# An antibody Fv against a RelE/ParE family toxin

## The starting interface

The starting design is an antibody Fv modelled against a type II toxin-antitoxin system RelE/ParE family toxin from Lentilactobacillus kefiri. VH lies along one helical stretch of the target, while VL reaches the start of that stretch, a nearby strand and a second helical stretch.

Target: MEKYELLYTDSFANSLDTFISDWKKLKLSQKKIDQYVQKIFELVHSLEYFSDRFADVTDLYQFDQRTRRILIGRQYAIMYRVDQKSRRVYVGSLVSQTQMNFKF

Starting design: VH: EVQLVESGGDLVKPGGSLKLSCAASGFTFSDYSMSWVRQTPDKRLEWVATIEKYLGDTYYPDSVKGRFTISRDNAKNTLYLQMSSLKSEDSAMYYCARARILLGWYFDYWGQGTLVTVSA VL: DIVMTQSPSSLTVTAGEKVTMSCTSSQSLSEFNGYYNSLTWYQQKPGQPPKVLIYWASNRFSGVPDRFTGSGSGTDFTLTISSVQAEDLAVYYCQNGDLNTATFGGGTKLELK

Computed backbone of the complex, before any changes:
Amino acid sequence: MEKYELLYTDSFANSLDTFISDWKKLKLSQKKIDQYVQKIFELVHSLEYFSDRFADVTDLYQFDQRTRRILIGRQYAIMYRVDQKSRRVYVGSLVSQTQMNFKF
Amino acid sequence: EVQLVESGGDLVKPGGSLKLSCAASGFTFSDYSMSWVRQTPDKRLEWVATIEKYLGDTYYPDSVKGRFTISRDNAKNTLYLQMSSLKSEDSAMYYCARARILLGWYFDYWGQGTLVTVSA
Amino acid sequence: DIVMTQSPSSLTVTAGEKVTMSCTSSQSLSEFNGYYNSLTWYQQKPGQPPKVLIYWASNRFSGVPDRFTGSGSGTDFTLTISSVQAEDLAVYYCQNGDLNTATFGGGTKLELK
């Protein structure tokens, strides 16, 4: 099983920052916030070896490039793209599962 | 485009006071944490103060705690640093910086700086 | 207090050469079981303020050329410039962002022959 290089995009970093801010405004404990962040990173790091396992959502969100989605429970999703030639995974936005308009 | 413009740097005597300002534009100011970082004559960088977005918590290193106060006015898109009991070691170029602090601290945009000289 | 140590203090190279520089922290900067590291690299060109190059040890900030690569984890970090250009003349600083603080290394000055 070949290892892919994992690359975070600015969209991932910015959206994660936004979600953490929103969780703090909602008065979630730091422990709960840390648990969410831990889970997000665990799922994203699994893509180093399991990049093709998650659903192709290119048509669902009308992306112009092949895009896949990791679901996190019933509330959130992480977008990602795979470049097989360079063996790279690009991690895109963290979004709510009901959100339909966002950048990769 | 993100712009940060500092002002208020001056020559002051030890024990004196000075208030620095930073005018911000090109982004929603109230959505970002802000910091002051200084560069001493020997080119070392030293973080000086941070104020959080939203809740407004403030942070200082021991070297300035009790002497410096960071504040912001979100209606004016302006960051402030009130300095008192100034010492010669406070002489530096003072930079205003936009801060990311929720997943490790770093400063993604910096102003041009304003020079503070503390000399007898 | 976390101490950040950079080496070498200066480098003189020819344009087109590969350059590496080191940053070492006195404590681990790993977060969330090593999933990222709170280490940032900045570039400061003469007469200019610092600019962020790389955050989370290896993540290139928007607009930073591909020739800049950050690597390392824990306590040992490296900035690599794969083919140095004339505009890369600068001092490079690393910075830890752990424990609600920011601490900078002493810098590595890059000069061209």

All structures here are predicted, and every effect on binding is a judgment computed from the modelled interface, with nothing measured. Numbering runs sequentially along each chain rather than by an antibody scheme. Binder residues are marked VH or VL, and unmarked residues belong to the target.

In CDR-H3, VH R100 hydrogen bonds to N14 and forms a salt bridge with D17, while VH L102 and VH L103 cover the helix between L16 and K24. From CDR-H2, VH K53 pairs with D17 and hydrogen bonds to S21, and VH Y54 rests on K25.

In CDR-L1, VL F32, VL Y35 and VL Y36 spread over the stretch from D34 to H45. VL W56 in CDR-L2 sits among Y8, F12, A13 and F41. Around it, VL N59 hydrogen bonds to the Y8 backbone, and both the framework residue VL Y55 and the backbone of VL S62 hydrogen bond to D10.

Each mutant is built on and compared with the template, meaning the best design so far, which at first is the starting design.

## CDR-H3 and the VL loops

The first mutant changes L to F at VH position 103, and is predicted to be severely damaging. The leucine lies against L16 and I20, whereas the phenylalanine version cannot be placed on the target with confidence. Both side chains are hydrophobic, so the likely problem is the size and rigidity of the ring.

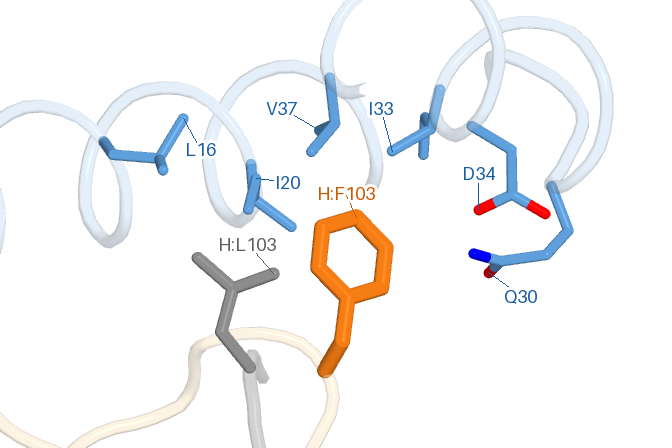
L to F at VH position 103 near target L16, I20 and V37, with the old side chain gray, the new one orange and target residues blue. Dashes in these pictures mark polar contacts in a single prediction; the text goes by what most predictions agree on, which may be fewer bonds.

Changing E to L at VL position 31 together with F to G at VL position 32 is strongly disfavored by the calculation. VL E31 has no lasting contact with the target, but VL F32 covers D34, V37 and Q38, which glycine has no side chain to reach. The lost ring is the natural suspect, though the pair leaves no reliable complex to inspect.

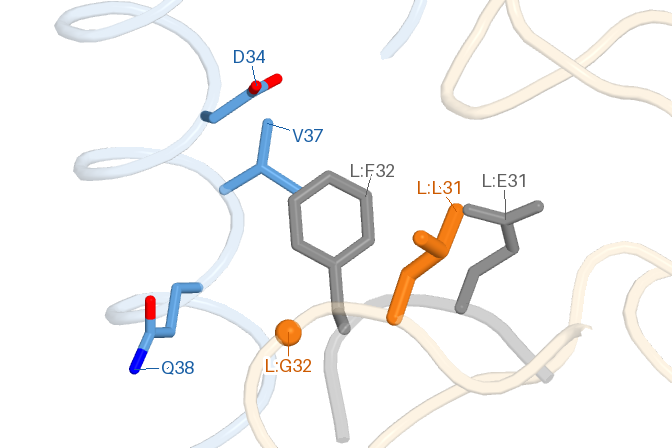
E to L at VL position 31 and F to G at VL position 32, with target D34, V37 and Q38.

The next mutant combines I to F at VH position 101 with E to L at VL position 31, and is expected to hurt badly. Neither original residue touches the target consistently, and the mutant's placement is uncertain, so the contacts do not explain this result.

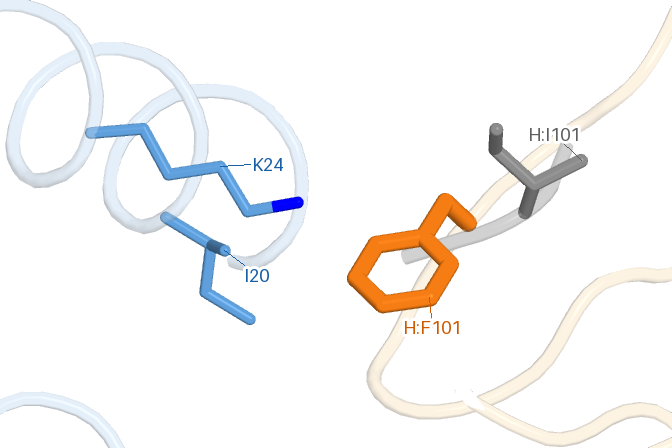
I to F at VH position 101, with target I20 and K24.

On its own, N to W at VL position 59 is predicted to be highly damaging. The asparagine rests against Y8 and hydrogen bonds to its backbone, a job that suits a small amide at the edge of a strand. Tryptophan gives no dependable binding mode, perhaps because its double ring cannot fit the same spot.

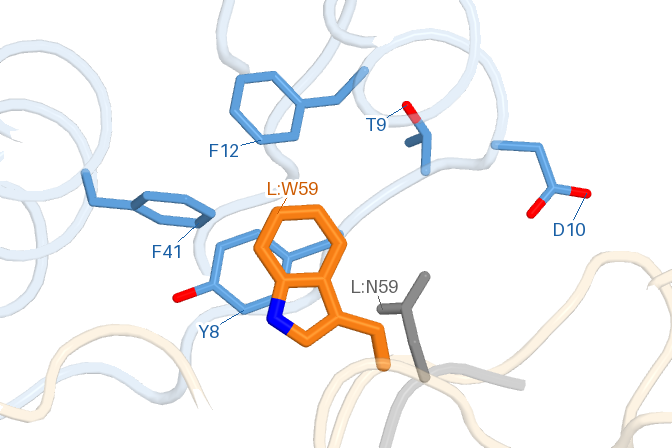
N to W at VL position 59, with target Y8, T9, D10, F12 and F41.

The calculation also heavily disfavors I to F at VH position 101 paired with F to G at VL position 32. This adds bulk within CDR-H3 and removes the ring that covers D34, V37 and Q38. The predicted complex is unreliable, and either change could be responsible.

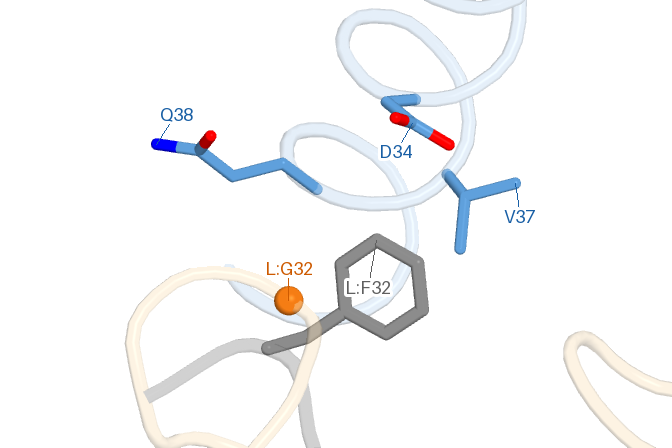
F to G at VL position 32, with target D34, V37 and Q38.

Y to N at VL position 35 is expected to hurt greatly. The tyrosine spans Q38, F41, E42 and H45, and with asparagine the Fv finds no convincing position. A short amide probably cannot replace a broad ring laid along the helix.

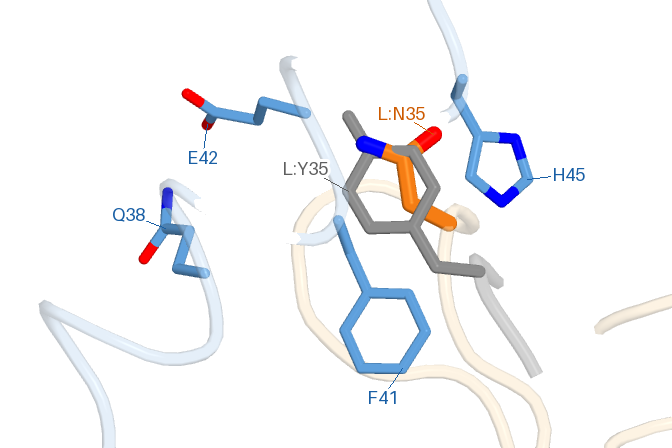
Y to N at VL position 35, with target Q38, F41, E42 and H45.

A mutant with F to T at VL position 32 and N to F at VL position 59 is predicted to be very damaging. Threonine offers much less surface to the V37 patch, and phenylalanine lacks the amide that sits by the Y8 backbone. Both are plausible costs, but the modelled arrangement is too uncertain to separate them.

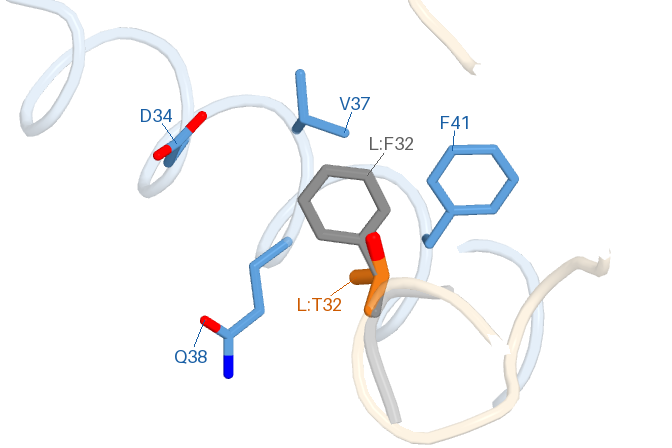
F to T at VL position 32, with target D34, V37, Q38 and F41.

## CDR-H3 along the helix from A13 to K24

L to A at VH position 102, made with E to L at VL position 31, is favored by the calculation, and the pair becomes the template. The leucine touches D17, I20, S21 and K24. Alanine keeps D17 and I20, and its backbone now hydrogen bonds to D17. Next door, VH L103 trades L16 and I20 for V37 and F41, while VL Y35 lets go of Q38.

The smaller side chain may let the loop settle closer to the helix. VL L31 stays clear of the target, although an indirect contribution from it cannot be excluded.

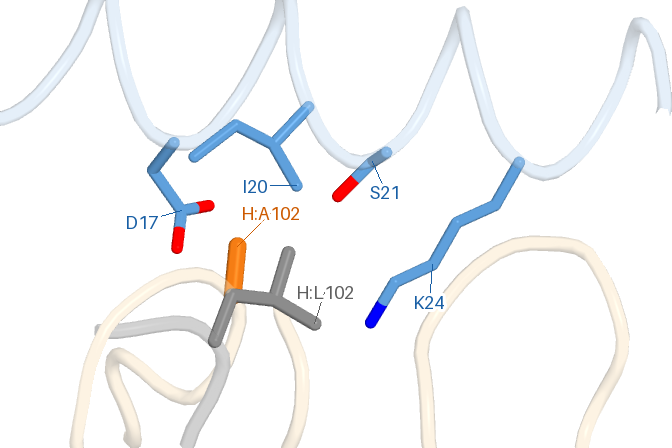
L to A at VH position 102, with target D17, I20, S21 and K24.

Y to R at VH position 106 with D to S at VL position 98 is expected to help, and both changes carry forward into the template. The tyrosine only grazes A13, and the arginine only grazes A13 and N14. VL position 98 is off the target before and after. Elsewhere, VH R100 regains its salt bridge with D17, VH L103 returns to L16 and I20 while keeping F41, and VL F61 loses contact with D10.

Both changes make the Fv more positive, which may suit a surface bearing D10 and D17. Neither is tested alone, so the credit stays with the pair.

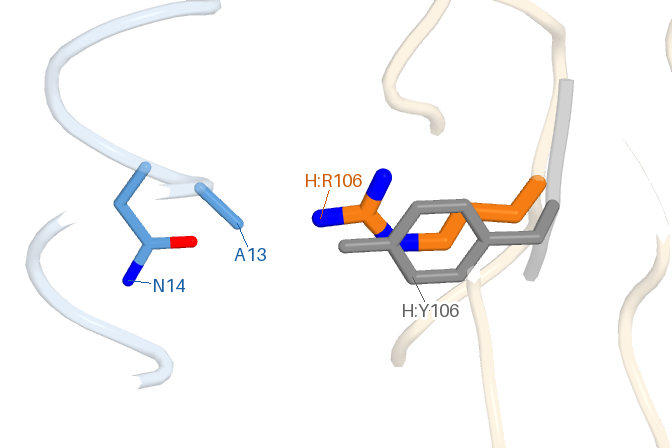
Y to R at VH position 106, with target A13 and N14.

## The surfaces around F41 and D10

Y to I at VL position 35 plus Y to L at VL position 55 is strongly disfavored by the calculation. In the template, the first tyrosine covers F41, E42 and H45, and the second touches A13 and hydrogen bonds to D10. The mutant has no trustworthy placement. Aliphatic side chains supply neither a flat ring nor a hydroxyl, so hydrophobicity alone seems insufficient for at least one of these sites.

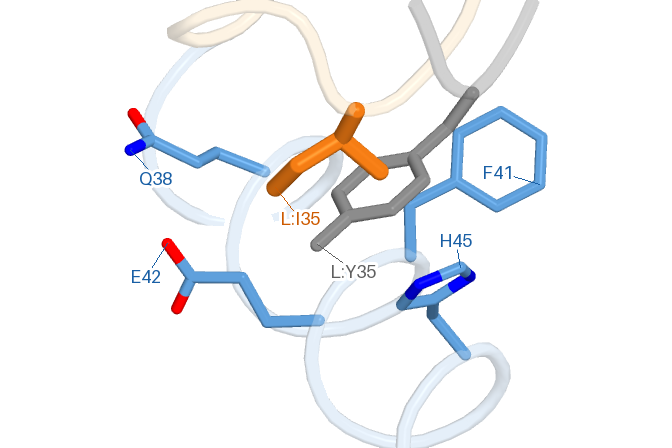
Y to I at VL position 35, with target Q38, F41, E42 and H45.

Combining L to K at VH position 55 with L to Y at VH position 103 is expected to hurt considerably. VH position 55 gives up only a glancing contact with K24. At VH position 103, the leucine nestles among L16, I20 and F41, but the tyrosine merely brushes V37, and the backbone hydrogen bond from VH A102 to D17 disappears. Given the earlier phenylalanine result, poor room for a ring is the likelier cause.

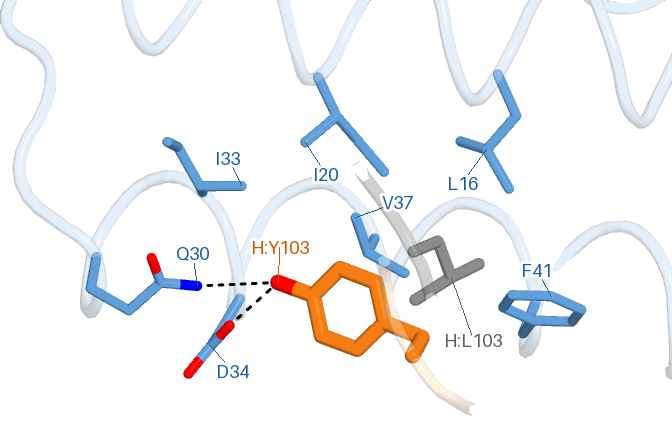
L to Y at VH position 103, with target residues including L16, I20, V37 and F41.

Made alone, F to G at VL position 32 is predicted to be damaging, though more moderately. The ring covers D34, V37, Q38 and F41 in this template, and glycine keeps none of them. VH L103 picks up V37, apparently without making good the loss. This isolates a contribution from the phenylalanine that the earlier pairs could only suggest.

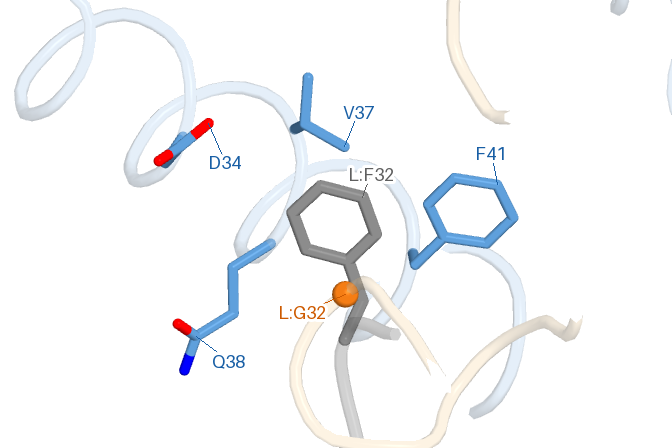
F to G at VL position 32, with target D34, V37, Q38 and F41.

The calculation sharply disfavors Y to T at VL position 35 with Y to W at VL position 55. Threonine still reaches F41 and H45 but misses E42. Tryptophan touches Y8 and A13 without hydrogen bonding to D10. VL W56 loses A13, and the VH R100 salt bridge moves from D17 to D10, which suggests a disturbance well beyond the two changed residues.

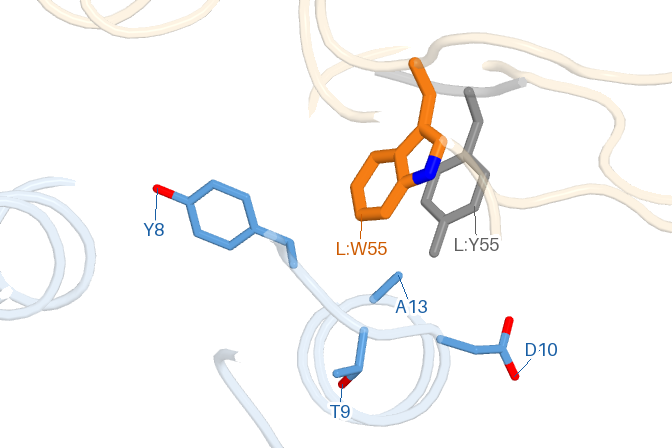
Y to W at VL position 55, with target Y8, T9, D10 and A13.

Y to K at VL position 36 together with Y to F at VL position 55 is predicted to do major damage. The lysine keeps the tyrosine's contact with F41 and adds Y8, though it brings a charge among aromatic rings. The phenylalanine, lacking a hydroxyl for D10, makes no stable contact. VH also shifts, with VH K53 losing its D17 salt bridge and VH L103 leaving I20. Either change could drive this.

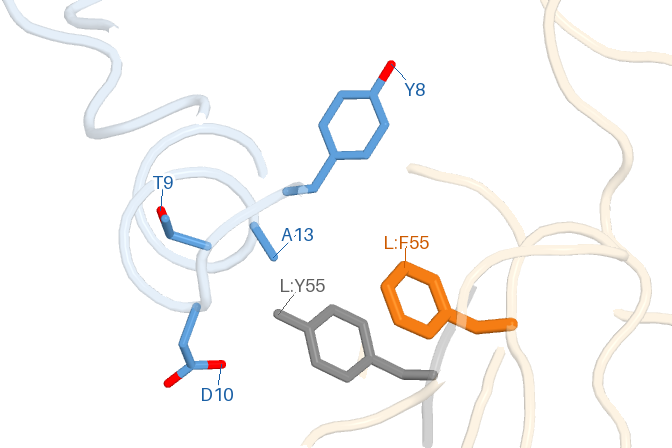
Y to F at VL position 55, with target Y8, T9, D10 and A13.

The mutant carrying Y to R at VL position 55 and N to Y at VL position 59 is expected to hurt a great deal. Locally it looks reasonable: arginine forms a salt bridge with D10, though it leaves A13, and tyrosine preserves both the contact with Y8 and the hydrogen bond to its backbone. However, the VL S62 hydrogen bond to D10 and the VH K53 salt bridge to D17 both vanish. The new charge pair may come at the expense of the surrounding fit.

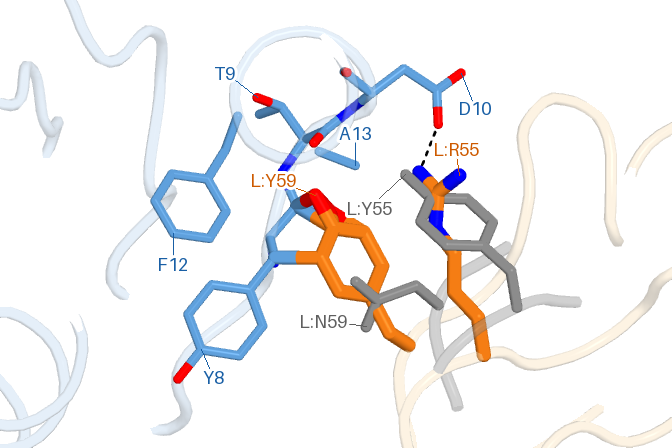
Y to R at VL position 55 and N to Y at VL position 59, with target Y8, T9, D10, F12 and A13.

## The contacts at N14, D17 and V37

R to Q at VH position 100 with F to R at VL position 61 is predicted to be tolerated, with no clear gain or loss, and the template stays as it is. Glutamine keeps the N14 hydrogen bond and touches D17, but gives up the salt bridge and the close fit against N14. VL position 61 skims D10 with either residue. The VH I101 backbone gains a hydrogen bond to D17, while the VL S62 backbone loses its bond to D10. The arginine's charge at VH position 100 therefore looks dispensable.

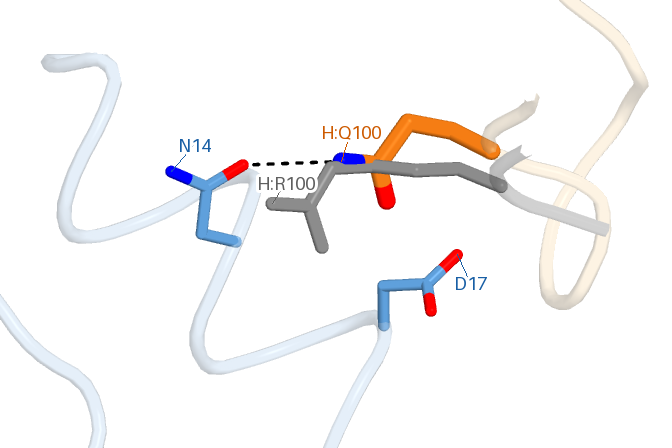
R to Q at VH position 100, with target N14 and D17.

As a single change, R to Y at VH position 100 is predicted to be advantageous, and it enters the template. Tyrosine gives up the salt bridge but retains the N14 hydrogen bond and lies against both N14 and D17. The VH I101 backbone hydrogen bonds to D17, VH R106 now hydrogen bonds to N14, and VL F61 rests on D10. The ring may offer a firmer, broader surface than arginine or glutamine while still supplying a polar group.

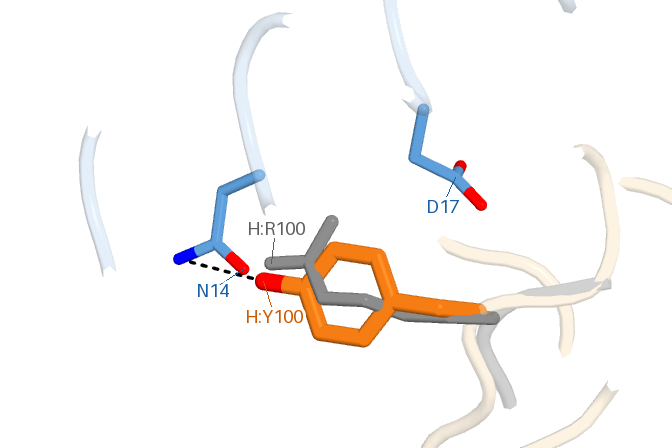
R to Y at VH position 100, with target N14 and D17.

On this template, I to F at VH position 101 with F to G at VL position 32 is heavily disfavored by the calculation. The originals provide a backbone hydrogen bond to D17 and cover for D34, V37, Q38 and F41, and the mutant cannot be positioned reliably. The glycine alone costs less on the previous template, so the ring at VH position 101 probably adds harm, perhaps by distorting CDR-H3.

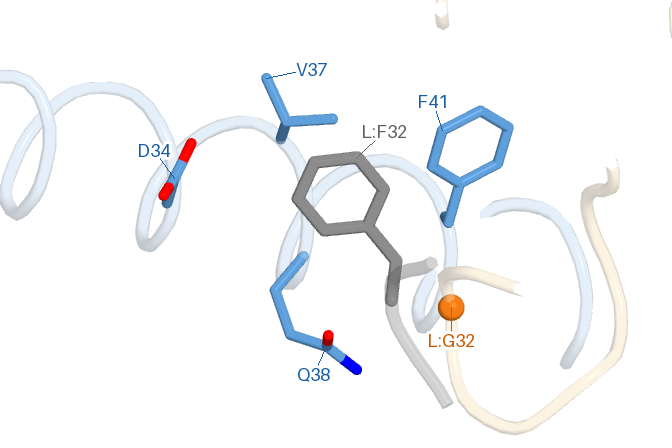
F to G at VL position 32, with target D34, V37, Q38 and F41, shown with the mutant laid onto the template's pose.

## The complex as a whole

The best design overall carries R to Y at VH position 100, L to A at VH position 102, Y to R at VH position 106, E to L at VL position 31 and D to S at VL position 98. The calculation favors it over the start by a wide margin and predicts its interface with confidence.

Final design: VH: EVQLVESGGDLVKPGGSLKLSCAASGFTFSDYSMSWVRQTPDKRLEWVATIEKYLGDTYYPDSVKGRFTISRDNAKNTLYLQMSSLKSEDSAMYYCARAYIALGWRFDYWGQGTLVTVSA VL: DIVMTQSPSSLTVTAGEKVTMSCTSSQSLSLFNGYYNSLTWYQQKPGQPPKVLIYWASNRFSGVPDRFTGSGSGTDFTLTISSVQAEDLAVYYCQNGSLNTATFGGGTKLELK

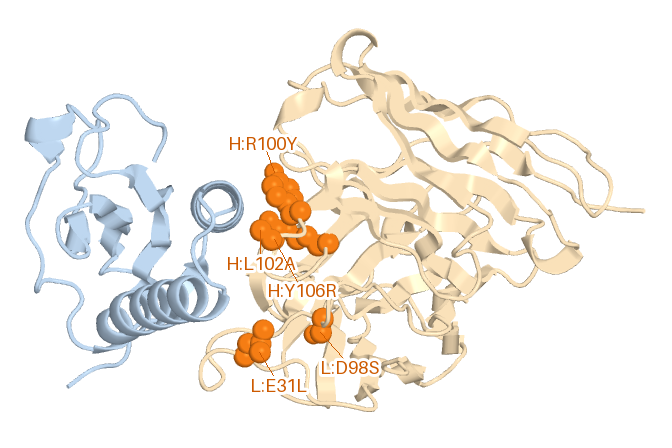
The whole final complex, with the target pale blue, the binder pale orange and the side chains that differ from the start as orange spheres.

## What this target wants

Along N14 and D17, the predictions favor a closely fitted CDR-H3 that binds D17 through the backbone at VH positions 101 and 102, with VH K53 supplying the salt bridge. Tyrosine is preferred at VH position 100. Alanine at VH position 102 and arginine at VH position 106 are also favored, each as half of a pair. The hydrophobic patch of L16, I20 and F41 suits leucine at VH position 103.

Around F41, the predictions favor keeping the rings of VL F32 and VL Y35. VL Y36 and VL W56 also touch F41, although the first is changed only in a pair and the second is untested. At the other edge, they favor a compact amide at VL position 59 for the Y8 backbone and tyrosine at VL position 55 for D10 and A13. Every replacement of that tyrosine fares poorly, though always alongside another change.

The changes to avoid, as far as the calculation shows, are rings at VH position 103 and probably VH position 101, bulky aromatics at VL position 59, and smaller side chains at VL positions 32 and 35. A new salt bridge is worth judging by what it displaces, since the predictions here favor close fit and well-placed hydrogen bonds over any one charge pair.